Designing a minibinder against bacterial Ala-tRNA(Pro) hydrolase

Target, Ala-tRNA(Pro) hydrolase: MLCDVSAMLAYLDELGIAARTQEHPPVFTVDEAALHTAHMAGGHTKNLFLEDKAGGFWLVTCLDRQVVKINGLSRLLNVPRFRFATPERLVEFLGVEPGSVSPLALVNDKDLRVKVVFDKKMLALAELNFHPLRNTATTTLATSDFLRFVAATGHDPMVVDLDLTLTS

Starting binder: SKEEIRRELERLRREALEQWQKYRQAQIDAYDDPSYTDEEAEEFLDYAFMYGRMFNHYSDELRALQ

Predicted starting complex, target first:
Amino acid sequence: MLCDVSAMLAYLDELGIAARTQEHPPVFTVDEAALHTAHMAGGHTKNLFLEDKAGGFWLVTCLDRQVVKINGLSRLLNVPRFRFATPERLVEFLGVEPGSVSPLALVNDKDLRVKVVFDKKMLALAELNFHPLRNTATTTLATSDFLRFVAATGHDPMVVDLDLTLTS
Amino acid sequence: SKEEIRRELERLRREALEQWQKYRQAQIDAYDDPSYTDEEAEEFLDYAFMYGRMFNHYSDELRALQ
């Protein structure tokens, strides 16, 4: 069974990761999120799940206001052109639907088929915020603990300066 | 009524998914169309993010209504 919200949070607890989850109204845009979450410490993030033309799958995470040019990203990484993965691929690889993509879902990629990219600016912050697979909550954890979680899932993230996608 | 709310949430979820798929496809098509800059194509990406979050929200609402 794919990991749901409760199972994902229990997995964090099993790893000894201190995570705080706060409820809020649903948010659909970055500006709406700021109205409800601006008081929270740490960086707020967004996630792209991409397929390249060679059949590779990529999860790319960055701060929510950062602009990422997908064509620039493929050139920066020197890989075939990207497109968004289909809803079927989201469910298959990460057990999530459109709108609930999160690096916390990497726990579901047991076969390690997803390549992981994190923007360097988000990793410079002490804490990060992710939706815990639903839009009415935000989970906060230390960046070092987040990286420990990703390592525990077996993934080895590539750290990139995603601002370079704007000029590549 | 509960049934009226459920039907409306199902409609909204379906519409959000349709819009997500539309803007995802529009981004892909604009990527291959020389009349669009990469920047113009990326605007479709922002819409796809918005509708994906809406789809997730309505899905959660439907689960909670059960």

All structures and binding effects here are predictions from computer-built interfaces, not measurements.

What does F49→L + F55→Y, in the binder's second helix, do to the starting design? Neither phenylalanine has known partners, since that design cannot be placed reliably on the target. Predicted affinity is about the same. The variant's placement is equally uncertain, and the starting design remains the template, the best so far and the basis for the next round.

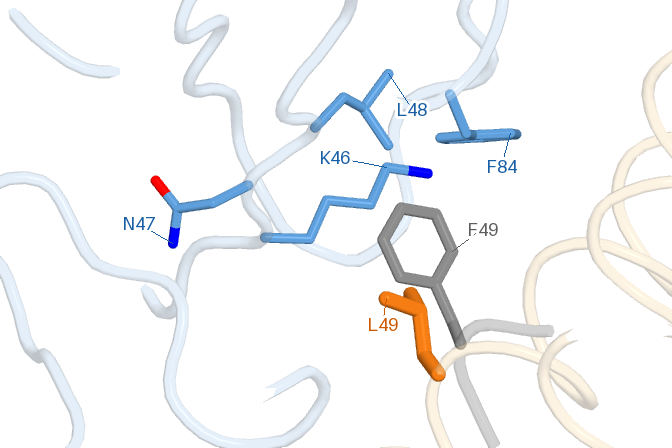
F49→L near target K46, N47 and L48, with the old side chain in gray, the new in orange and target residues in blue. Dashes in these pictures mark polar contacts in a single prediction; a bond that most other predictions lack is treated as absent in the text.

How does W20→F + M54→Y fare, with one mutation in each helix and no dependable contacts for either old residue? The calculation disfavors it. The variant also lacks a settled position, so contacts offer no explanation.

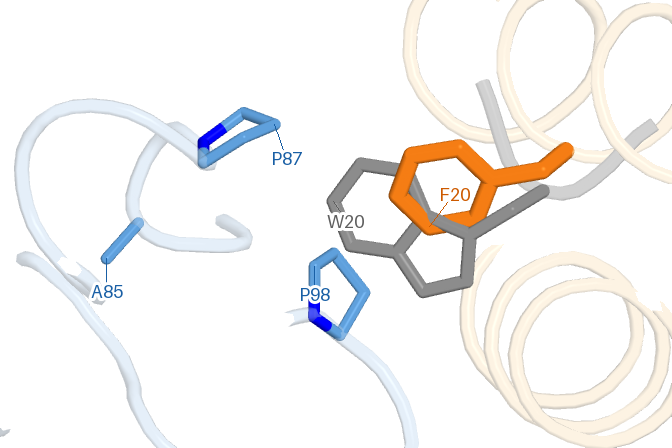
W20→F near target A85, P87 and P98.

What about R24→F + E42→N, which replaces a charged residue of unknown contacts in each helix? This design is expected to be a stronger binder and becomes the template. It takes up a defined position, with F24 against target strand residue F84 and N42 against target loop residue V67. Uncharged side chains probably suit these nonpolar partners, though the credit cannot be divided.

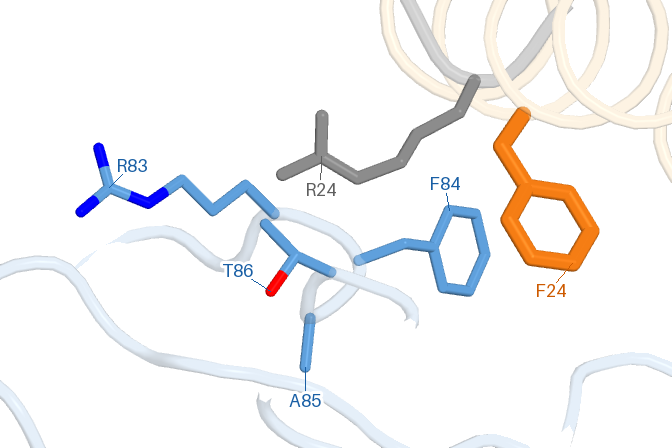
R24→F beside target R83, F84 and A85.

Binder Y31, late in the first helix, rests on target K69, and D38, early in the second, forms a salt bridge with that lysine. What follows from Y31→E + D38→N? Predicted affinity is far higher, and both mutations are carried forward. E31 lies along target K69, I70 and N71, hydrogen bonding to the backbone of I70 and N71 and to the N71 side chain, while its own backbone bonds to K69. N38 touches target L166 instead of making the salt bridge. A target helix begins at I70, and a carboxylate is well suited to capping the free backbone NH groups there, which plausibly drives the gain.

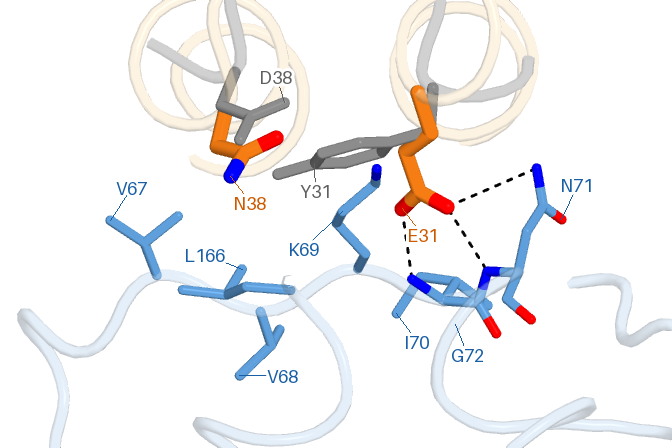
Y31→E + D38→N among target K69, I70, N71 and L166.

Binder I28 lies against target I70 and F84, and F49 covers target strand residues K46, N47 and L48. What happens with the more polar I28→Q + F49→N? The variant is expected to be a weaker binder. Q28 trades its nonpolar contacts for hydrogen bonds to target N71 and the F82 backbone, while N49 only grazes target F28 and K46. Uncovering the strand may be the main cost.

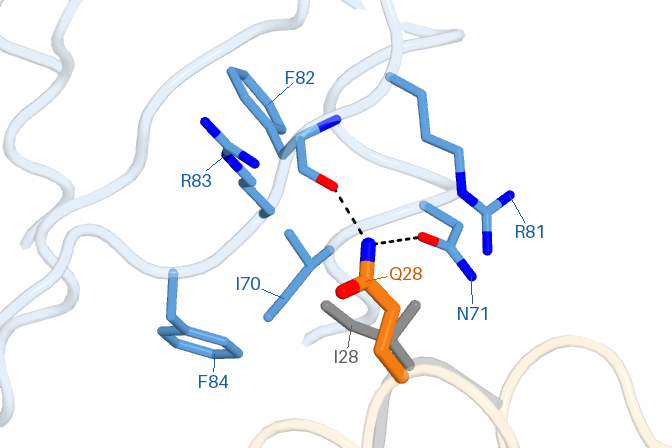
I28→Q near target I70, N71, F82 and F84.

Binder N42 touches target V67 and hydrogen bonds to the V68 backbone, whereas D60 has no lasting partner. How is N42→Q + D60→P judged? It is disfavored by the calculation. Q42 still meets V67 but loses the hydrogen bond, and binder R63 loses its salt bridge to target E97. The longer amide may overshoot, and proline may distort the second helix.

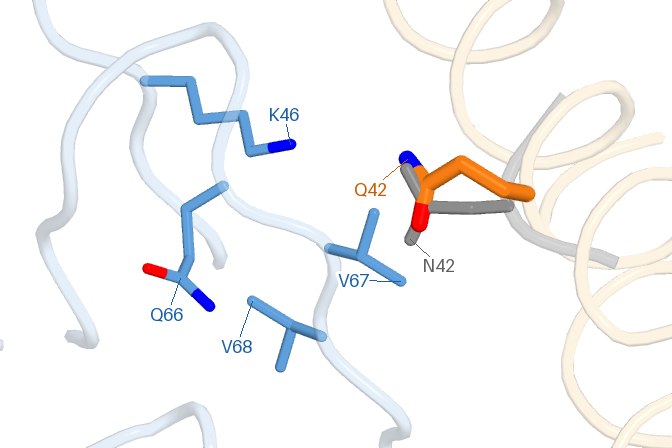
N42→Q beside target V67 and V68.

What is the effect of F24→L + E31→D, given that binder F24 contacts target F84 and E31 caps the target helix? Predicted affinity hardly moves, and the template stays. L24 still meets F84, and D31 keeps the bonds to the backbone of target I70 and N71, though not to the N71 side chain. The carboxylate seems to matter more than its reach.

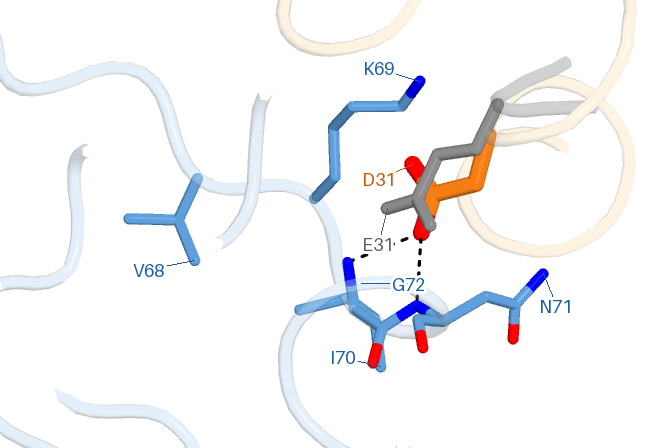
E31→D at target K69, I70 and N71.

Binder F49 sits on the target's K46 strand, while R53 touches target F28 and N135 and bonds to the F28 backbone. Where does F49→W + R53→Y lead? Predicted affinity is lower. W49 merely brushes target A33 and K46, and Y53 leaves F28 to bond with target H131. Tryptophan may be too bulky for the strand, and tyrosine apparently cannot replace arginine's hold on the loop.

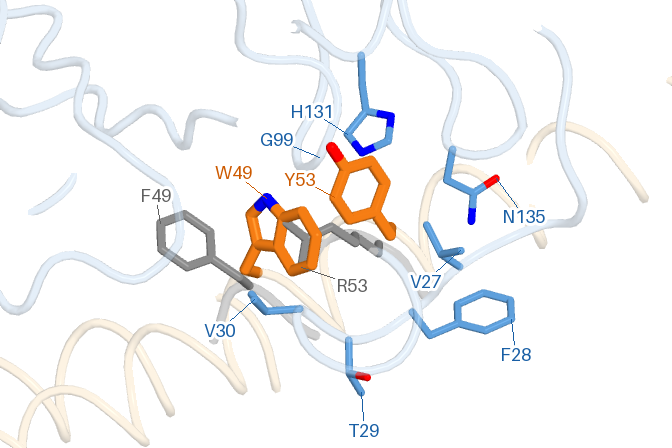
F49→W + R53→Y with target F28, H131 and N135.

And F24→S + F49→L, which removes the binder's rings from target F84 and the K46 strand? The calculation finds little difference, so neither mutation is kept. S24 still touches F84, and L49 retains target K46 and L48. Neither position appears to require an aromatic ring.

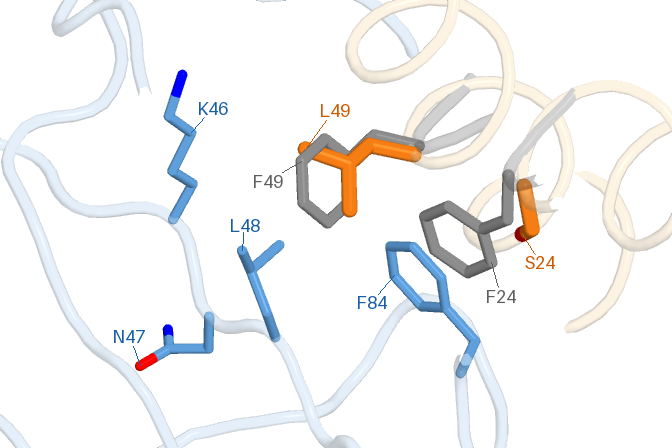
F24→S + F49→L near target K46, L48 and F84.

What comes of E31→T + R63→W, replacing the binder's helix-capping glutamate and the arginine paired with target E97? A weaker binder is expected. T31 touches target K69 and N71 without hydrogen bonding, and W63 finds no stable partner. Losing either the cap or the salt bridge could account for this.

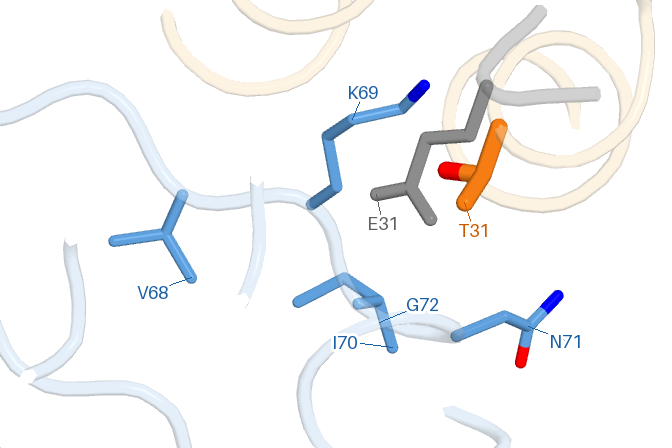
E31→T at target K69, I70 and N71.

Binder S59 hydrogen bonds to target E97, and E31 holds the start of the target's I70 helix. How does the doubly basic E31→K + S59→R perform? Predicted affinity is far lower. The binder can no longer be placed with confidence, so new contacts are unknown. Lysine cannot accept backbone hydrogen bonds and would face both target K69 and the helix's positive end, making it the likelier cause.

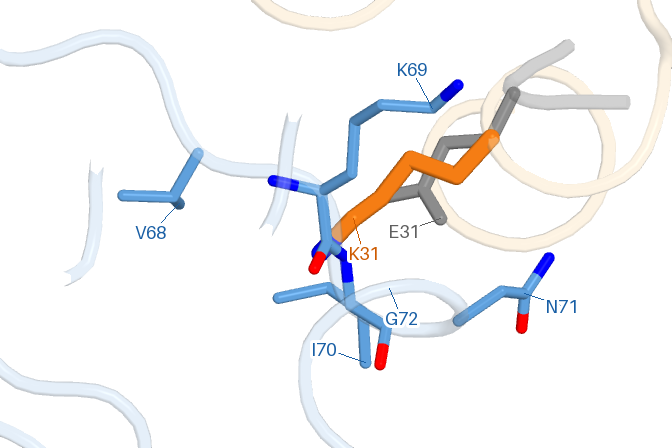
E31→K laid onto the template's pose, near target K69, I70 and N71.

Binder N38 touches target L166, and S59 bonds to target E97. What does the bulkier N38→W + S59→Y bring? The calculation disfavors this pair. W38 spreads over target V67, K69 and L166, but Y59 scarcely reaches E97, and binder Q27 and N42 lose their bonds to the target V68 backbone. Added bulk may disturb these polar contacts.

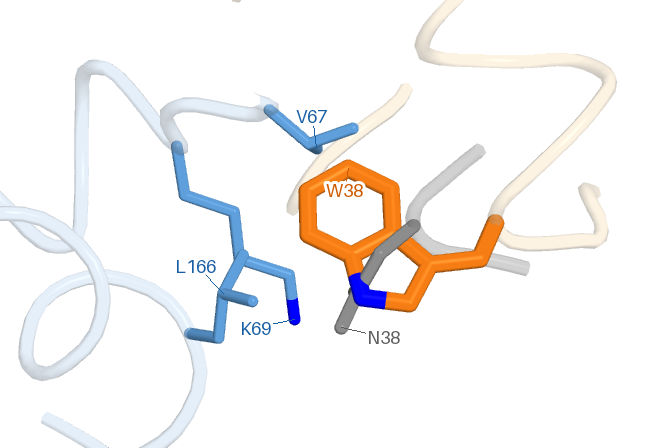
N38→W among target V67, K69 and L166.

What of I28→S + F49→L, where binder I28 leans on target I70 and F84, and F49 on the K46 strand? Predicted affinity is higher, and this becomes the template. S28 keeps the binder's backbone bond to target N71 and adds side-chain bonds to N71 and R81, while L49 holds target K46 and L48. Binder F24 now also reaches target F82 and R83. Since F49→L appeared in earlier rounds without gain, the small polar serine is the likelier contributor, though it is never tested alone.

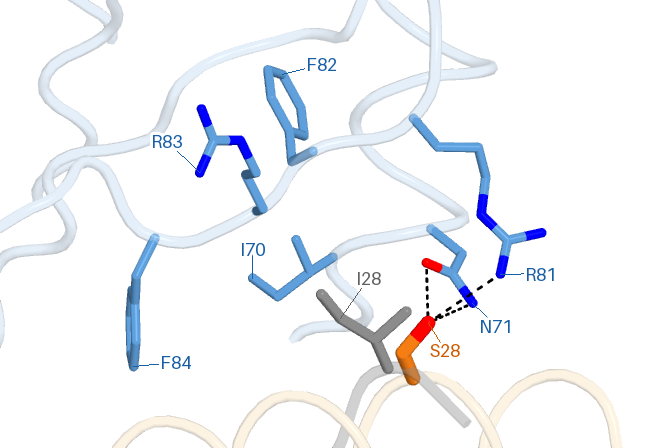
I28→S near target N71, R81 and F82.

Binder L45 nestles against target L48 and I70, and F55 lies on target loop residues E97 and P98. How does L45→F + F55→S compare? It is expected to be a much weaker binder. F45 exchanges I70 for target K46, S55 only skims P98, and the salt bridge from binder D46 to target K46 disappears. The ring may fit poorly where leucine sat, while serine probably leaves the proline uncovered.

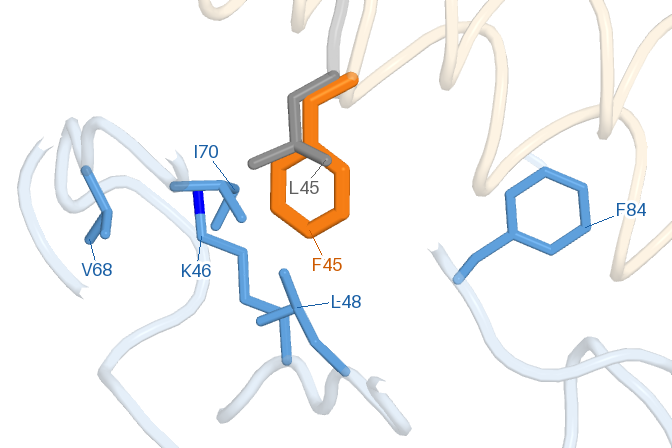
L45→F among target K46, L48 and I70.

What results from N42→R + D46→A, when binder N42 bonds to the target V68 backbone and binder D46 pairs with target K46? Predicted affinity drops. R42 touches target V67 without the hydrogen bond, and A46 has no regular partner. Both lost interactions probably count, and added positive charge may be unwelcome near the target's lysines.

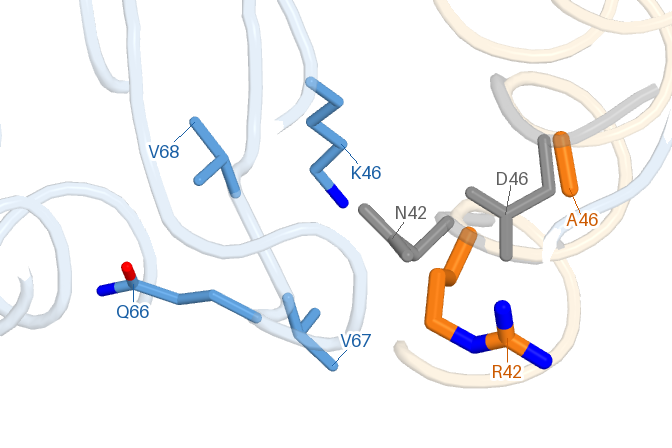
N42→R + D46→A near target K46, V67 and V68.

On the present template, binder W20 touches target F84, P87 and P98, and M54 touches target F28. What does W20→F + M54→Y do here? The calculation rates it about level, and the template is retained. F20 keeps F84 and P98, Y54 keeps F28, and binder F55 picks up P87. Similar nonpolar coverage probably explains the tie, and the same pair's loss on the starting design shows that context matters.

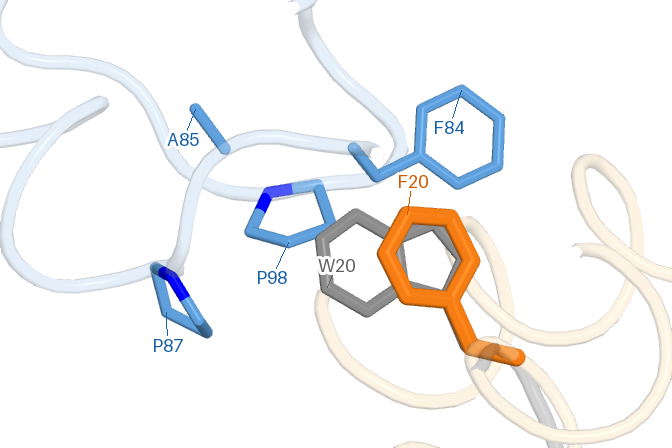
W20→F beside target F84, P87 and P98.

Binder L49 contacts target K46 and L48, and R63 pairs with target E97. What is the verdict on L49→E + R63→E? This variant is disfavored by the calculation. E49 touches only L48, forming no salt bridge with K46, and E63 has no steady partner. Position 49 seems to prefer nonpolar contact, and an acid at 63 may repel E97.

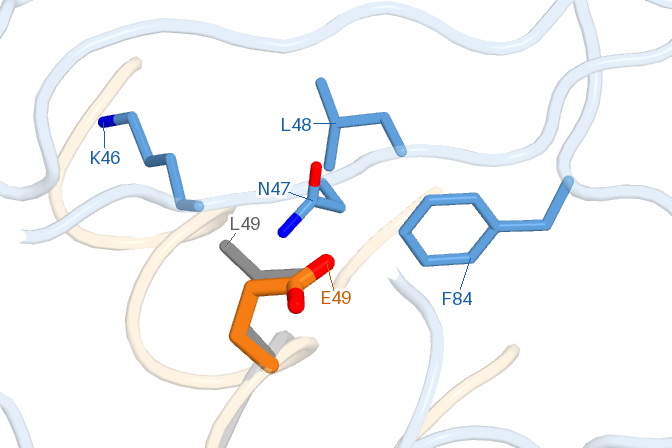
L49→E near target K46, N47 and L48.

The best design overall carries R24→F + I28→S + Y31→E + D38→N + E42→N + F49→L. It has a confidently modelled interface and far higher predicted affinity than the start.

Its sequence is: SKEEIRRELERLRREALEQWQKYFQAQSDAEDDPSYTNEEANEFLDYALMYGRMFNHYSDELRALQ

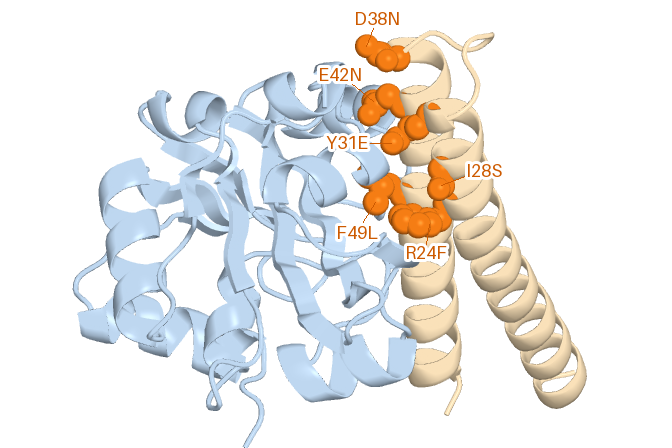
The final complex, with the target pale blue, the binder pale orange and side chains that differ from the start as orange spheres.

What, then, does this target want? The predictions favor an acid at binder position 31, glutamate or aspartate, to cap the target helix at I70 and N71. Nearby, they favor small polar S28 facing target N71 and R81, and N42 bonding to the target V68 backbone. The best design also keeps charges matched, with binder D32 at target R81, binder D46 at target K46 and binder R63 at target E97, while binder R53 and S59 hydrogen bond to target F28 and E97 respectively.

For nonpolar contact, the predictions favor leucine at binder 45, leucine or phenylalanine at 49, and rings at 20 and 55 over target P98. Position 24, against target F84, tolerates several uncharged residues. Since mutations came in pairs, the warnings are inferences: avoid lysine or threonine at binder 31, longer side chains at 42, large rings at 38, 45, 53 or 59, tryptophan or polar residues at 49, serine at 55, proline at 60, and giving up the charges at 46 and 63.